# Side-chain changes in a minibinder against a four-helix bundle protein

The target, a four-helix bundle protein from Bacteroidota: MAKVDKFEDLHCWQEARILIREIYRISNSQELKTDYSLKDQIRRASVSGMNNIAEGFSRYNVKECVRFLNIAQSSMTEVKSMLYILEDIGYVEKERLIGLHDQVDKTKKLTLGFIRYLVGRKVTKT

The starting design, a 91-residue minibinder: EIERKLERLSEEFVDAFLLFIAVAPPSAIRKYLKSLGFSDADVDIFLSLLEKYLKEFLSNPNFESISDEEFRKPARQFMKEFREYVEKRHQ

Backbone model:
């Protein structure tokens, strides 16, 4: 069986980590670097996503785990919303924005997949 | 032998389909399949099929309510496709 024993082994966590690397990279661009409010908001949202995945994994109770994972997937939606701001004001090149949208979508989808996995485990495997 | 590897994988895969398709990262899946004796080429095929099934599965708006029973059909179809590819590669 493929082992997922710690939050670092979660596919959704690994994709969230990649997203954060990219968010920090673009937030050091010449235009966004000095827009402190927008830079701070997008960084906080992306970090919240990754941290809530890790926090949820550490919970004993499945309901608590799912609660944190829903916060994480909502944080991904917040990041995605802010990517449209970056598009409209021209801070980030279109090609890079396409990649960021794909990364956010993948992270959100995998987080939802992990929630589905946890909810579906009500039937113990025999 | 190839048949024994496929049998071991098949026994656990059907019941753990969501773990493979949506939860475990590709690196963990590669490590597991390599431990069963599959080549990197076989693992690449397996991961390609997983990405295909993941994309279709997460496009379903009701995937959160799909029962474990409803996963058995696509899981069996996945294993049929994977077996066919592996058997062709080994003649």
């Amino acid at each position: 069986m493929a082992k997922v024993d710690k939050f670092e082994d979660l596919h959704c966590w690994q994709e969230a980590r990649i997203l954060i690397r990219e968010i920090y990279r673009i937030s050091n661009s010449q235009e966004l670097k000095t827009d402190y409010s927008l830079k701070d908001q997008i960084r906080r949202a992306s970090v919240s996503g990754m941290n809530n995945i890790a926090e949820g994994f550490s919970r004993y109770n499945v309901k608590e785990c799912v609660r944190f994972l829903n916060i994480a997937q909502s944080s991904m939606t917040e990041v995605k919303s802010m990517l449209y701001i970056l598009e409209d004001i021209g801070y980030v090149e279109k090609e890079r924005l396409i990649g960021l949208h794909d990364q956010v979508d993948k992270t959100k989808k995998l987080t939802l997949g992990f929630i589905r996995y946890l909810v579906g485990r009500k039937v113990t495997k025999t | 032998e190839i048949e024994r590897k496929l049998e071991r994988l098949s026994e656990e895969f059907v019941d753990a389909f969501l773990l493979f398709i949506a939860v475990a990262p590709p690196s963990a899946i590669r490590k597991y399949l390599k431990s069963l004796g599959f080549s990197d080429a076989d693992v690449d095929i397996f991961l390609s099929l997983l990405e295909k099934y993941l994309k279709e599965f997460l496009s379903n708006p009701n995937f959160e309510s799909i029962s474990d029973e409803e996963f058995r059909k696509p899981a069996r179809q996945f294993m049929k496709e994977f077996r066919e590819y592996v058997e062709k590669r080994h003649q």

The site combines the target's N-terminal stretch, from Met1 to Gln14, with a helical face running from Lys109 to Tyr117. Binder helix 1 spans both through Leu18, Leu19, Ala22 and Val23. Binder Pro25, Pro26 and Tyr32 meet the N-terminal stretch, while Leu58, the loop around Phe63 and Phe71 meet the helical face.

None of these binders has been made or tested, so every structure and binding effect is a prediction. Each trial modifies the running best and is compared with it.

## Trial 1: p.Leu19Tyr and p.Phe20Tyr

With p.Leu19Tyr and p.Phe20Tyr in helix 1, predicted affinity increases. Binder Leu19 lies against target Met1 and Tyr117. Tyrosine keeps those contacts, reaches Ala2 and Val4, and hydrogen-bonds to the backbone of both. Binder Tyr20 settles against target Met1, whereas phenylalanine only grazes Ala2. Rings with hydroxyl tips plausibly suit a stretch offering both nonpolar side chains and exposed backbone, though neither substitution can be credited alone. Both enter the running best.

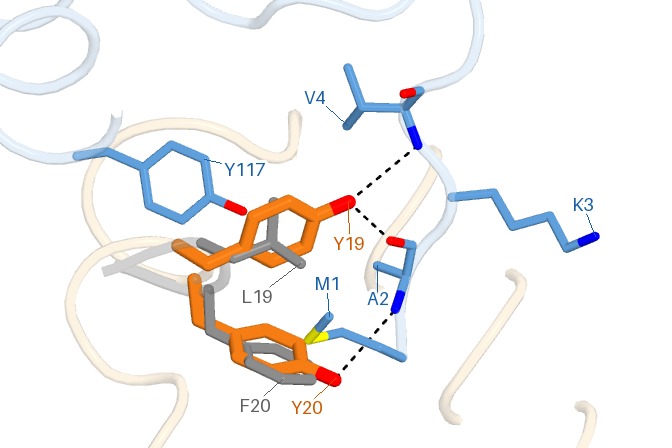
p.Leu19Tyr and p.Phe20Tyr near target Met1, Ala2, Val4 and Tyr117, with old side chains gray, new ones orange and target residues blue. Dashes in these pictures mark polar contacts in a single prediction; the discussion ignores those that don't recur across predictions.

## Trial 2: p.Glu12Asp and p.Ile21Lys

Combining p.Glu12Asp and p.Ile21Lys in helix 1 gives a large predicted loss. Binder Glu12 touches target Met1 and hydrogen-bonds to its backbone, while aspartate, one carbon shorter, holds no lasting contact. Binder Ile21 only brushes target Leu110, and lysine merely skims Leu110 and His11. Lost reach or a poorly accommodated charge could be responsible. The pair is discarded.

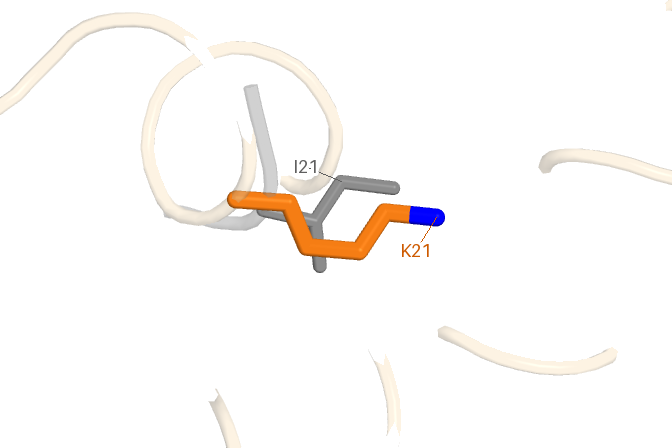
p.Ile21Lys, with no target residue near enough to be drawn.

## Trial 3: p.Ala22Ser

The helix 1 substitution p.Ala22Ser leaves predicted affinity essentially unchanged. Binder Ala22 rests on target Gly113, and serine keeps that contact while hydrogen-bonding to the glycine backbone. The bond may only repay the cost of taking a hydroxyl out of water. Alanine stays.

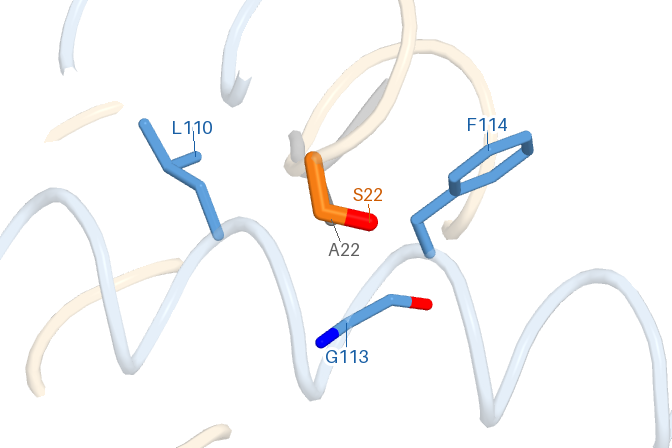
p.Ala22Ser beside target Leu110, Gly113 and Phe114.

## Trial 4: p.Val23Tyr and p.Ser67Trp

Predicted binding is much weaker with p.Val23Tyr in helix 1 and p.Ser67Trp in the loop before helix 4. Binder Val23 sits among target Val4, Phe114 and Tyr117, with a backbone hydrogen bond to His11. Tyrosine reaches target Leu10 and Phe57 but gives up Tyr117 and that bond. Binder Trp67 covers target Leu112 and Arg116, going beyond serine's faint touch, yet binder Leu18 loses Arg116 and Tyr117. The added bulk seems to unseat helix 1, and neither substitution is kept.

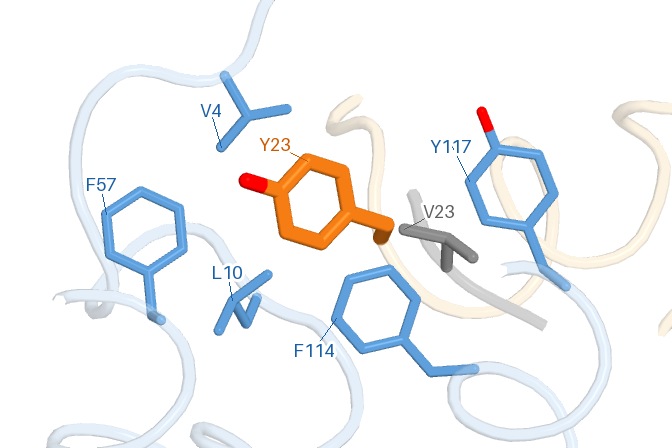
p.Val23Tyr among target Val4, Leu10, Phe57, Phe114 and Tyr117.

## Trial 5: p.Ala24Val

In the loop after helix 1, p.Ala24Val makes little predicted difference. Binder Ala24 lies at the fringe of target Ala2, Val4 and His11, and valine makes firmer contact with Ala2. The extra nonpolar surface is perhaps too small to matter here. The running best is unchanged.

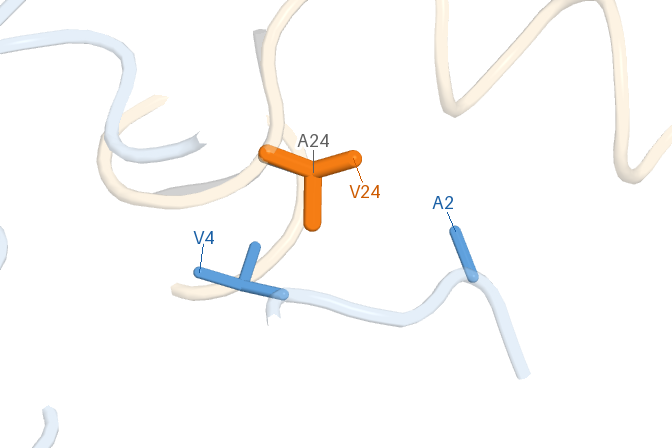
p.Ala24Val next to target Ala2 and Val4.

## Trial 6: p.Tyr20Asp and p.Phe63Leu

Together, p.Tyr20Asp in helix 1 and p.Phe63Leu in the loop after helix 3 are predicted to weaken binding sharply. Aspartate largely gives up binder Tyr20's contact with target Met1. Binder Phe63 lies against target Leu112 and Arg116, whereas leucine hardly reaches Arg116. Each removes a broad ring from the interface, so either could account for the loss. Both are rejected.

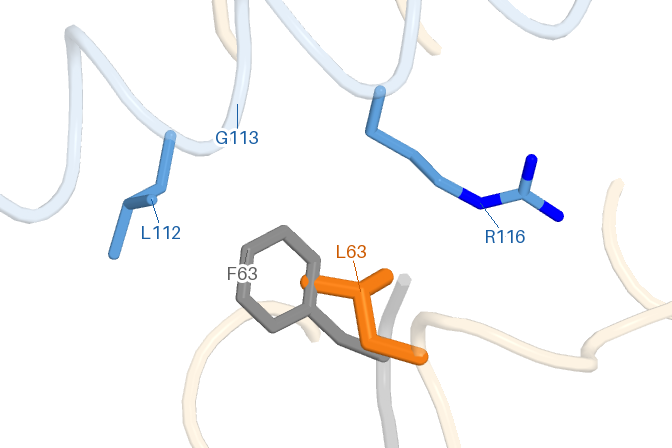
p.Phe63Leu near target Leu112, Gly113 and Arg116.

## Trial 7: p.Ala24Gln and p.Ser67Arg

The loop substitutions p.Ala24Gln and p.Ser67Arg are computed to be unfavorable. Binder Gln24 gains a contact and a backbone-directed hydrogen bond with target Ala2, but binder Tyr19 and Tyr32 no longer pack against that residue. Binder Arg67, like serine, only grazes target Arg116. Glutamine may displace useful neighbors, and the two arginines may repel each other. The pair is dropped.

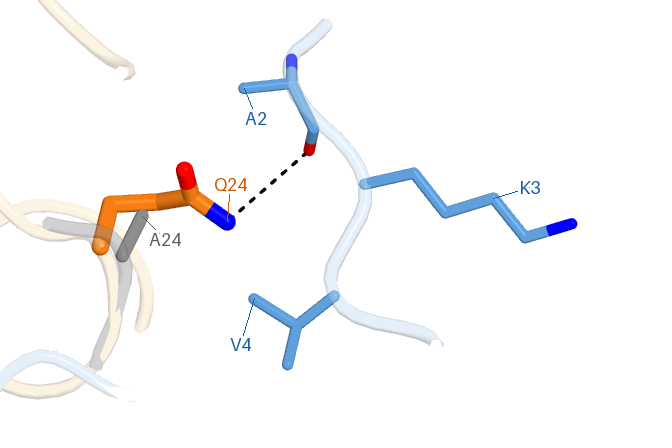
p.Ala24Gln beside target Ala2, Lys3 and Val4.

## Trial 8: p.Tyr19Phe and p.Tyr32Trp

Predicted affinity holds roughly steady with p.Tyr19Phe in helix 1 and p.Tyr32Trp in helix 2. Binder Phe19 still covers target Met1, Ala2, Val4 and Tyr117, without the hydroxyl's hydrogen bonds. Binder Trp32 stays against target Met1 and Ala2 but loses tyrosine's bond to the Met1 backbone. Unless the two effects cancel, aromatic packing appears to matter more here than these bonds. The tyrosines remain.

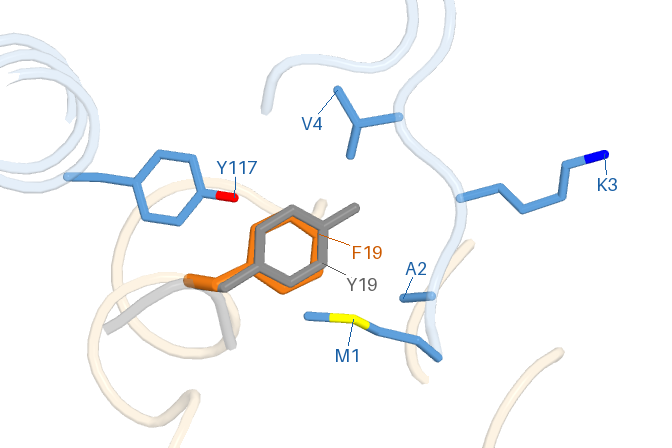
p.Tyr19Phe with target Met1, Ala2, Val4 and Tyr117.

## Trial 9: p.Leu18Met and p.Ala22Lys

A large predicted loss follows p.Leu18Met and p.Ala22Lys in helix 1. Beforehand, binder Leu18 rests on target Arg116 and Tyr117, and binder Ala22 on Gly113. The variant has no reliable binding pose, so its contacts cannot be read. Glycine lets a partner helix approach closely, which probably leaves little room for a long, charged lysine. Neither change is carried forward.

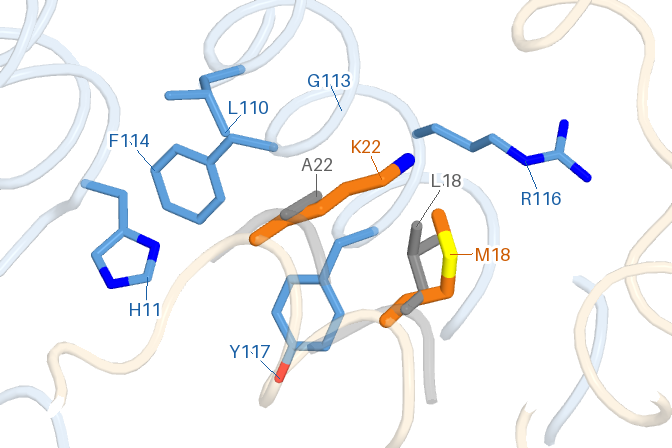
p.Ala22Lys and p.Leu18Met near target Leu110, Gly113, Phe114, Arg116 and Tyr117.

## Trial 10: p.Leu18Met and p.Leu54Met

Pairing p.Leu18Met with p.Leu54Met in helix 3 has no clear effect on predicted binding. Binder Met18, nonpolar and similar in size to leucine, preserves the contacts with target Arg116 and Tyr117. Binder Leu54 touches target Leu110, while methionine only skims His11, Lys106 and Leu110. That Met18 is tolerated points to Lys22 as the likelier cause of the loss in trial 9. Both leucines stay.

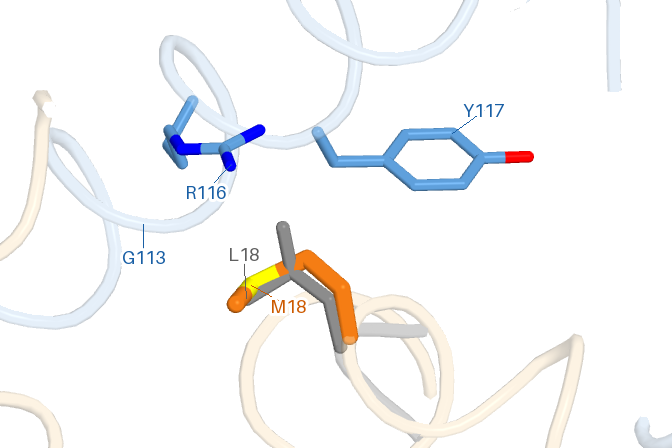
p.Leu18Met against target Gly113, Arg116 and Tyr117.

## Trial 11: p.Ala28Trp

In helix 2, p.Ala28Trp is computed to be about neutral. Binder Ala28 scarcely reaches target Ala2 and Lys3, whereas tryptophan spreads over Ala2, Lys3, Val4 and Asp9. Meanwhile binder Tyr19 loses its hold on target Ala2, and binder Glu12 its hydrogen bond to Met1. The large ring seems to trade existing contacts for new ones, and it is not adopted.

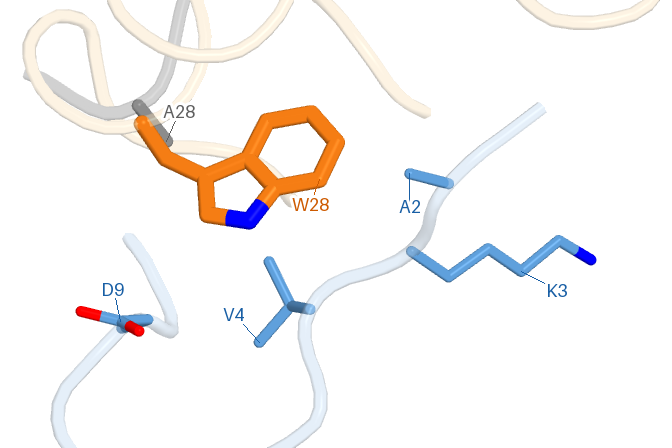
p.Ala28Trp alongside target Ala2, Lys3, Val4 and Asp9.

## Trial 12: p.Ile21Tyr and p.Ile29Leu

With p.Ile21Tyr in helix 1 and p.Ile29Leu in helix 2, predicted affinity decreases steeply. Binder Ile21 and Ile29 have only marginal contact with target Leu110 and Ala2, respectively, and the variant finds no dependable pose. The contacts do not explain this result, though disturbed packing within the binder is one possibility. Both isoleucines are retained.

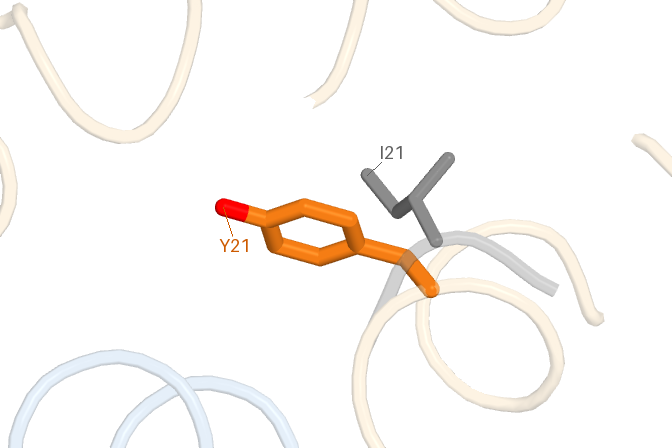
p.Ile21Tyr, with no target residue within drawing range.

## Trial 13: p.Tyr20Val and p.Ser27Glu

Introducing p.Tyr20Val in helix 1 and p.Ser27Glu in helix 2 is predicted to weaken binding. Binder Val20 still touches target Met1, as tyrosine does, but binder Glu12 no longer packs there. Neither serine nor glutamate at binder position 27 engages the target steadily. Valine may cover Met1 less well, or glutamate may be unwelcome near target Asp9. The pair is set aside.

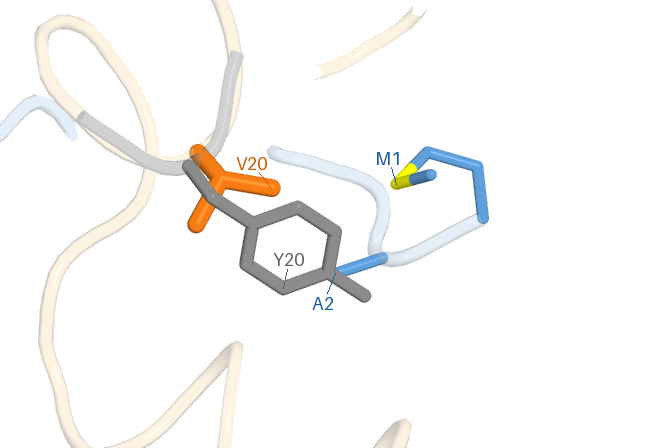
p.Tyr20Val near target Met1 and Ala2.

## Trial 14: p.Pro25Ser

The substitution p.Pro25Ser, in the loop before helix 2, brings a predicted gain. Binder Pro25 rests against target Asp9, His11 and Gln14. Serine gives up His11 but hydrogen-bonds to the Asp9 backbone, through both main chain and side chain, and to Gln14. Binder Ser27 now bonds to target Gln14 too. Proline has neither a backbone NH nor a hydroxyl, so serine probably satisfies polar groups that proline can only cover. Ser25 joins the running best.

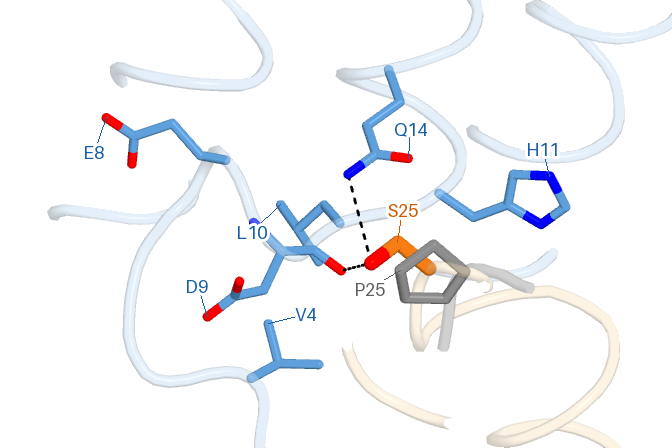
p.Pro25Ser among target Asp9, Leu10, His11 and Gln14.

## Trial 15: p.Ala24Val and p.Leu54Ala

Predicted binding is stronger with p.Ala24Val in the loop and p.Leu54Ala in helix 3. Binder Val24 turns alanine's glancing contacts with target Ala2 and Val4 into firm packing. Binder Ala54 lets go of target Leu110, which binder Leu58 now touches. Binder Ser59 gains a hydrogen bond to target Lys109, while binder Leu58 loses its backbone bond to Lys109 and binder Glu51 its salt bridge to Lys106.

The smaller residue may let helix 3 settle differently. Val24 alone is neutral in trial 5, but it now has Ser25 beside it, so the credit cannot be assigned. Both substitutions are carried forward.

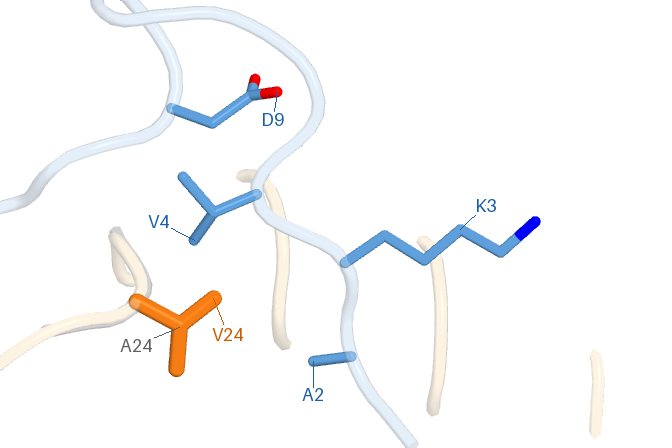
p.Ala24Val with target Ala2, Lys3, Val4 and Asp9.

## Trial 16: p.Val23Tyr and p.Val24Asn

At the end of helix 1, p.Val23Tyr and p.Val24Asn are computed to be strongly unfavorable. The pose shifts, and binder Tyr23 keeps none of valine's contacts with target His11, Phe114 and Tyr117. Binder Asn24 exchanges packing on target Ala2 and Val4 for a hydrogen bond to Gln14, and binder Tyr19 loses its bonds to the target backbone. As in trial 4, tyrosine may be too large for position 23, although it is never tried alone. Both valines stay.

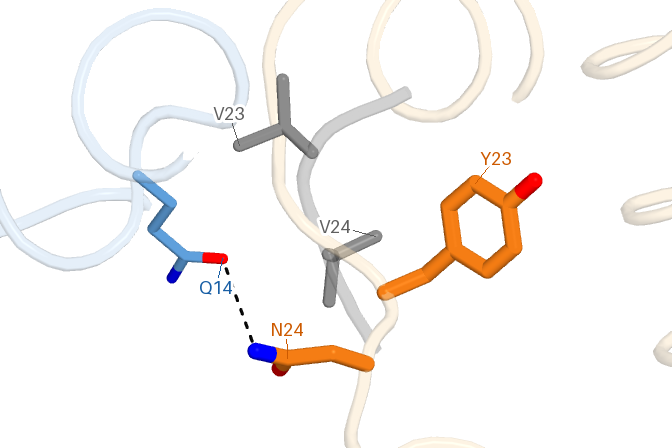
p.Val23Tyr and p.Val24Asn near target Gln14, with the old binder laid onto the new pose.

## The resulting design and what the target favors

The best design overall, from trial 15: EIERKLERLSEEFVDAFLYYIAVVSPSAIRKYLKSLGFSDADVDIFLSLLEKYAKEFLSNPNFESISDEEFRKPARQFMKEFREYVEKRHQ

It carries p.Leu19Tyr, p.Phe20Tyr, p.Ala24Val, p.Pro25Ser and p.Leu54Ala. Its predicted binding is much stronger than that of the starting design, and its interface is modelled with confidence.

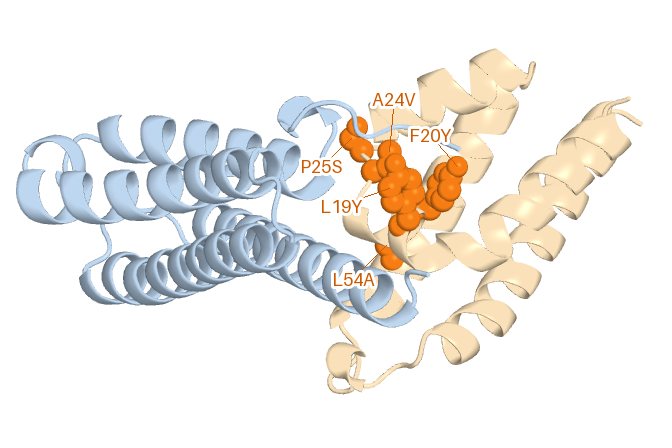
The whole final complex, with the target pale blue, the binder pale orange and side chains that differ from the start as orange spheres.

Along the target's Met1 to Val4, the predictions favor aromatic rings at binder positions 19, 20 and 32, supported by Glu12 and Val24. Near target Asp9 and Gln14, they favor a small hydrogen-bonding residue at 25, with Ser27 alongside.

On the helical face, they favor leucine or methionine at binder position 18, alanine or serine at 22 over target Gly113, and a compact valine at 23 against target Phe114 and Tyr117. Binder Leu58 and Ser59 engage target Lys109, and position 54 can be small. Binder Phe63, the Ile66 backbone and Asp68 gather around target Arg116.

The predictions argue against bulk at 22 or 23, replacing Ile21 with lysine or tyrosine, and shrinking the rings at 20 and 63, though all these cautions come from paired substitutions. Added contact alone does not ensure a predicted gain, especially when a larger side chain displaces neighbors that already fit.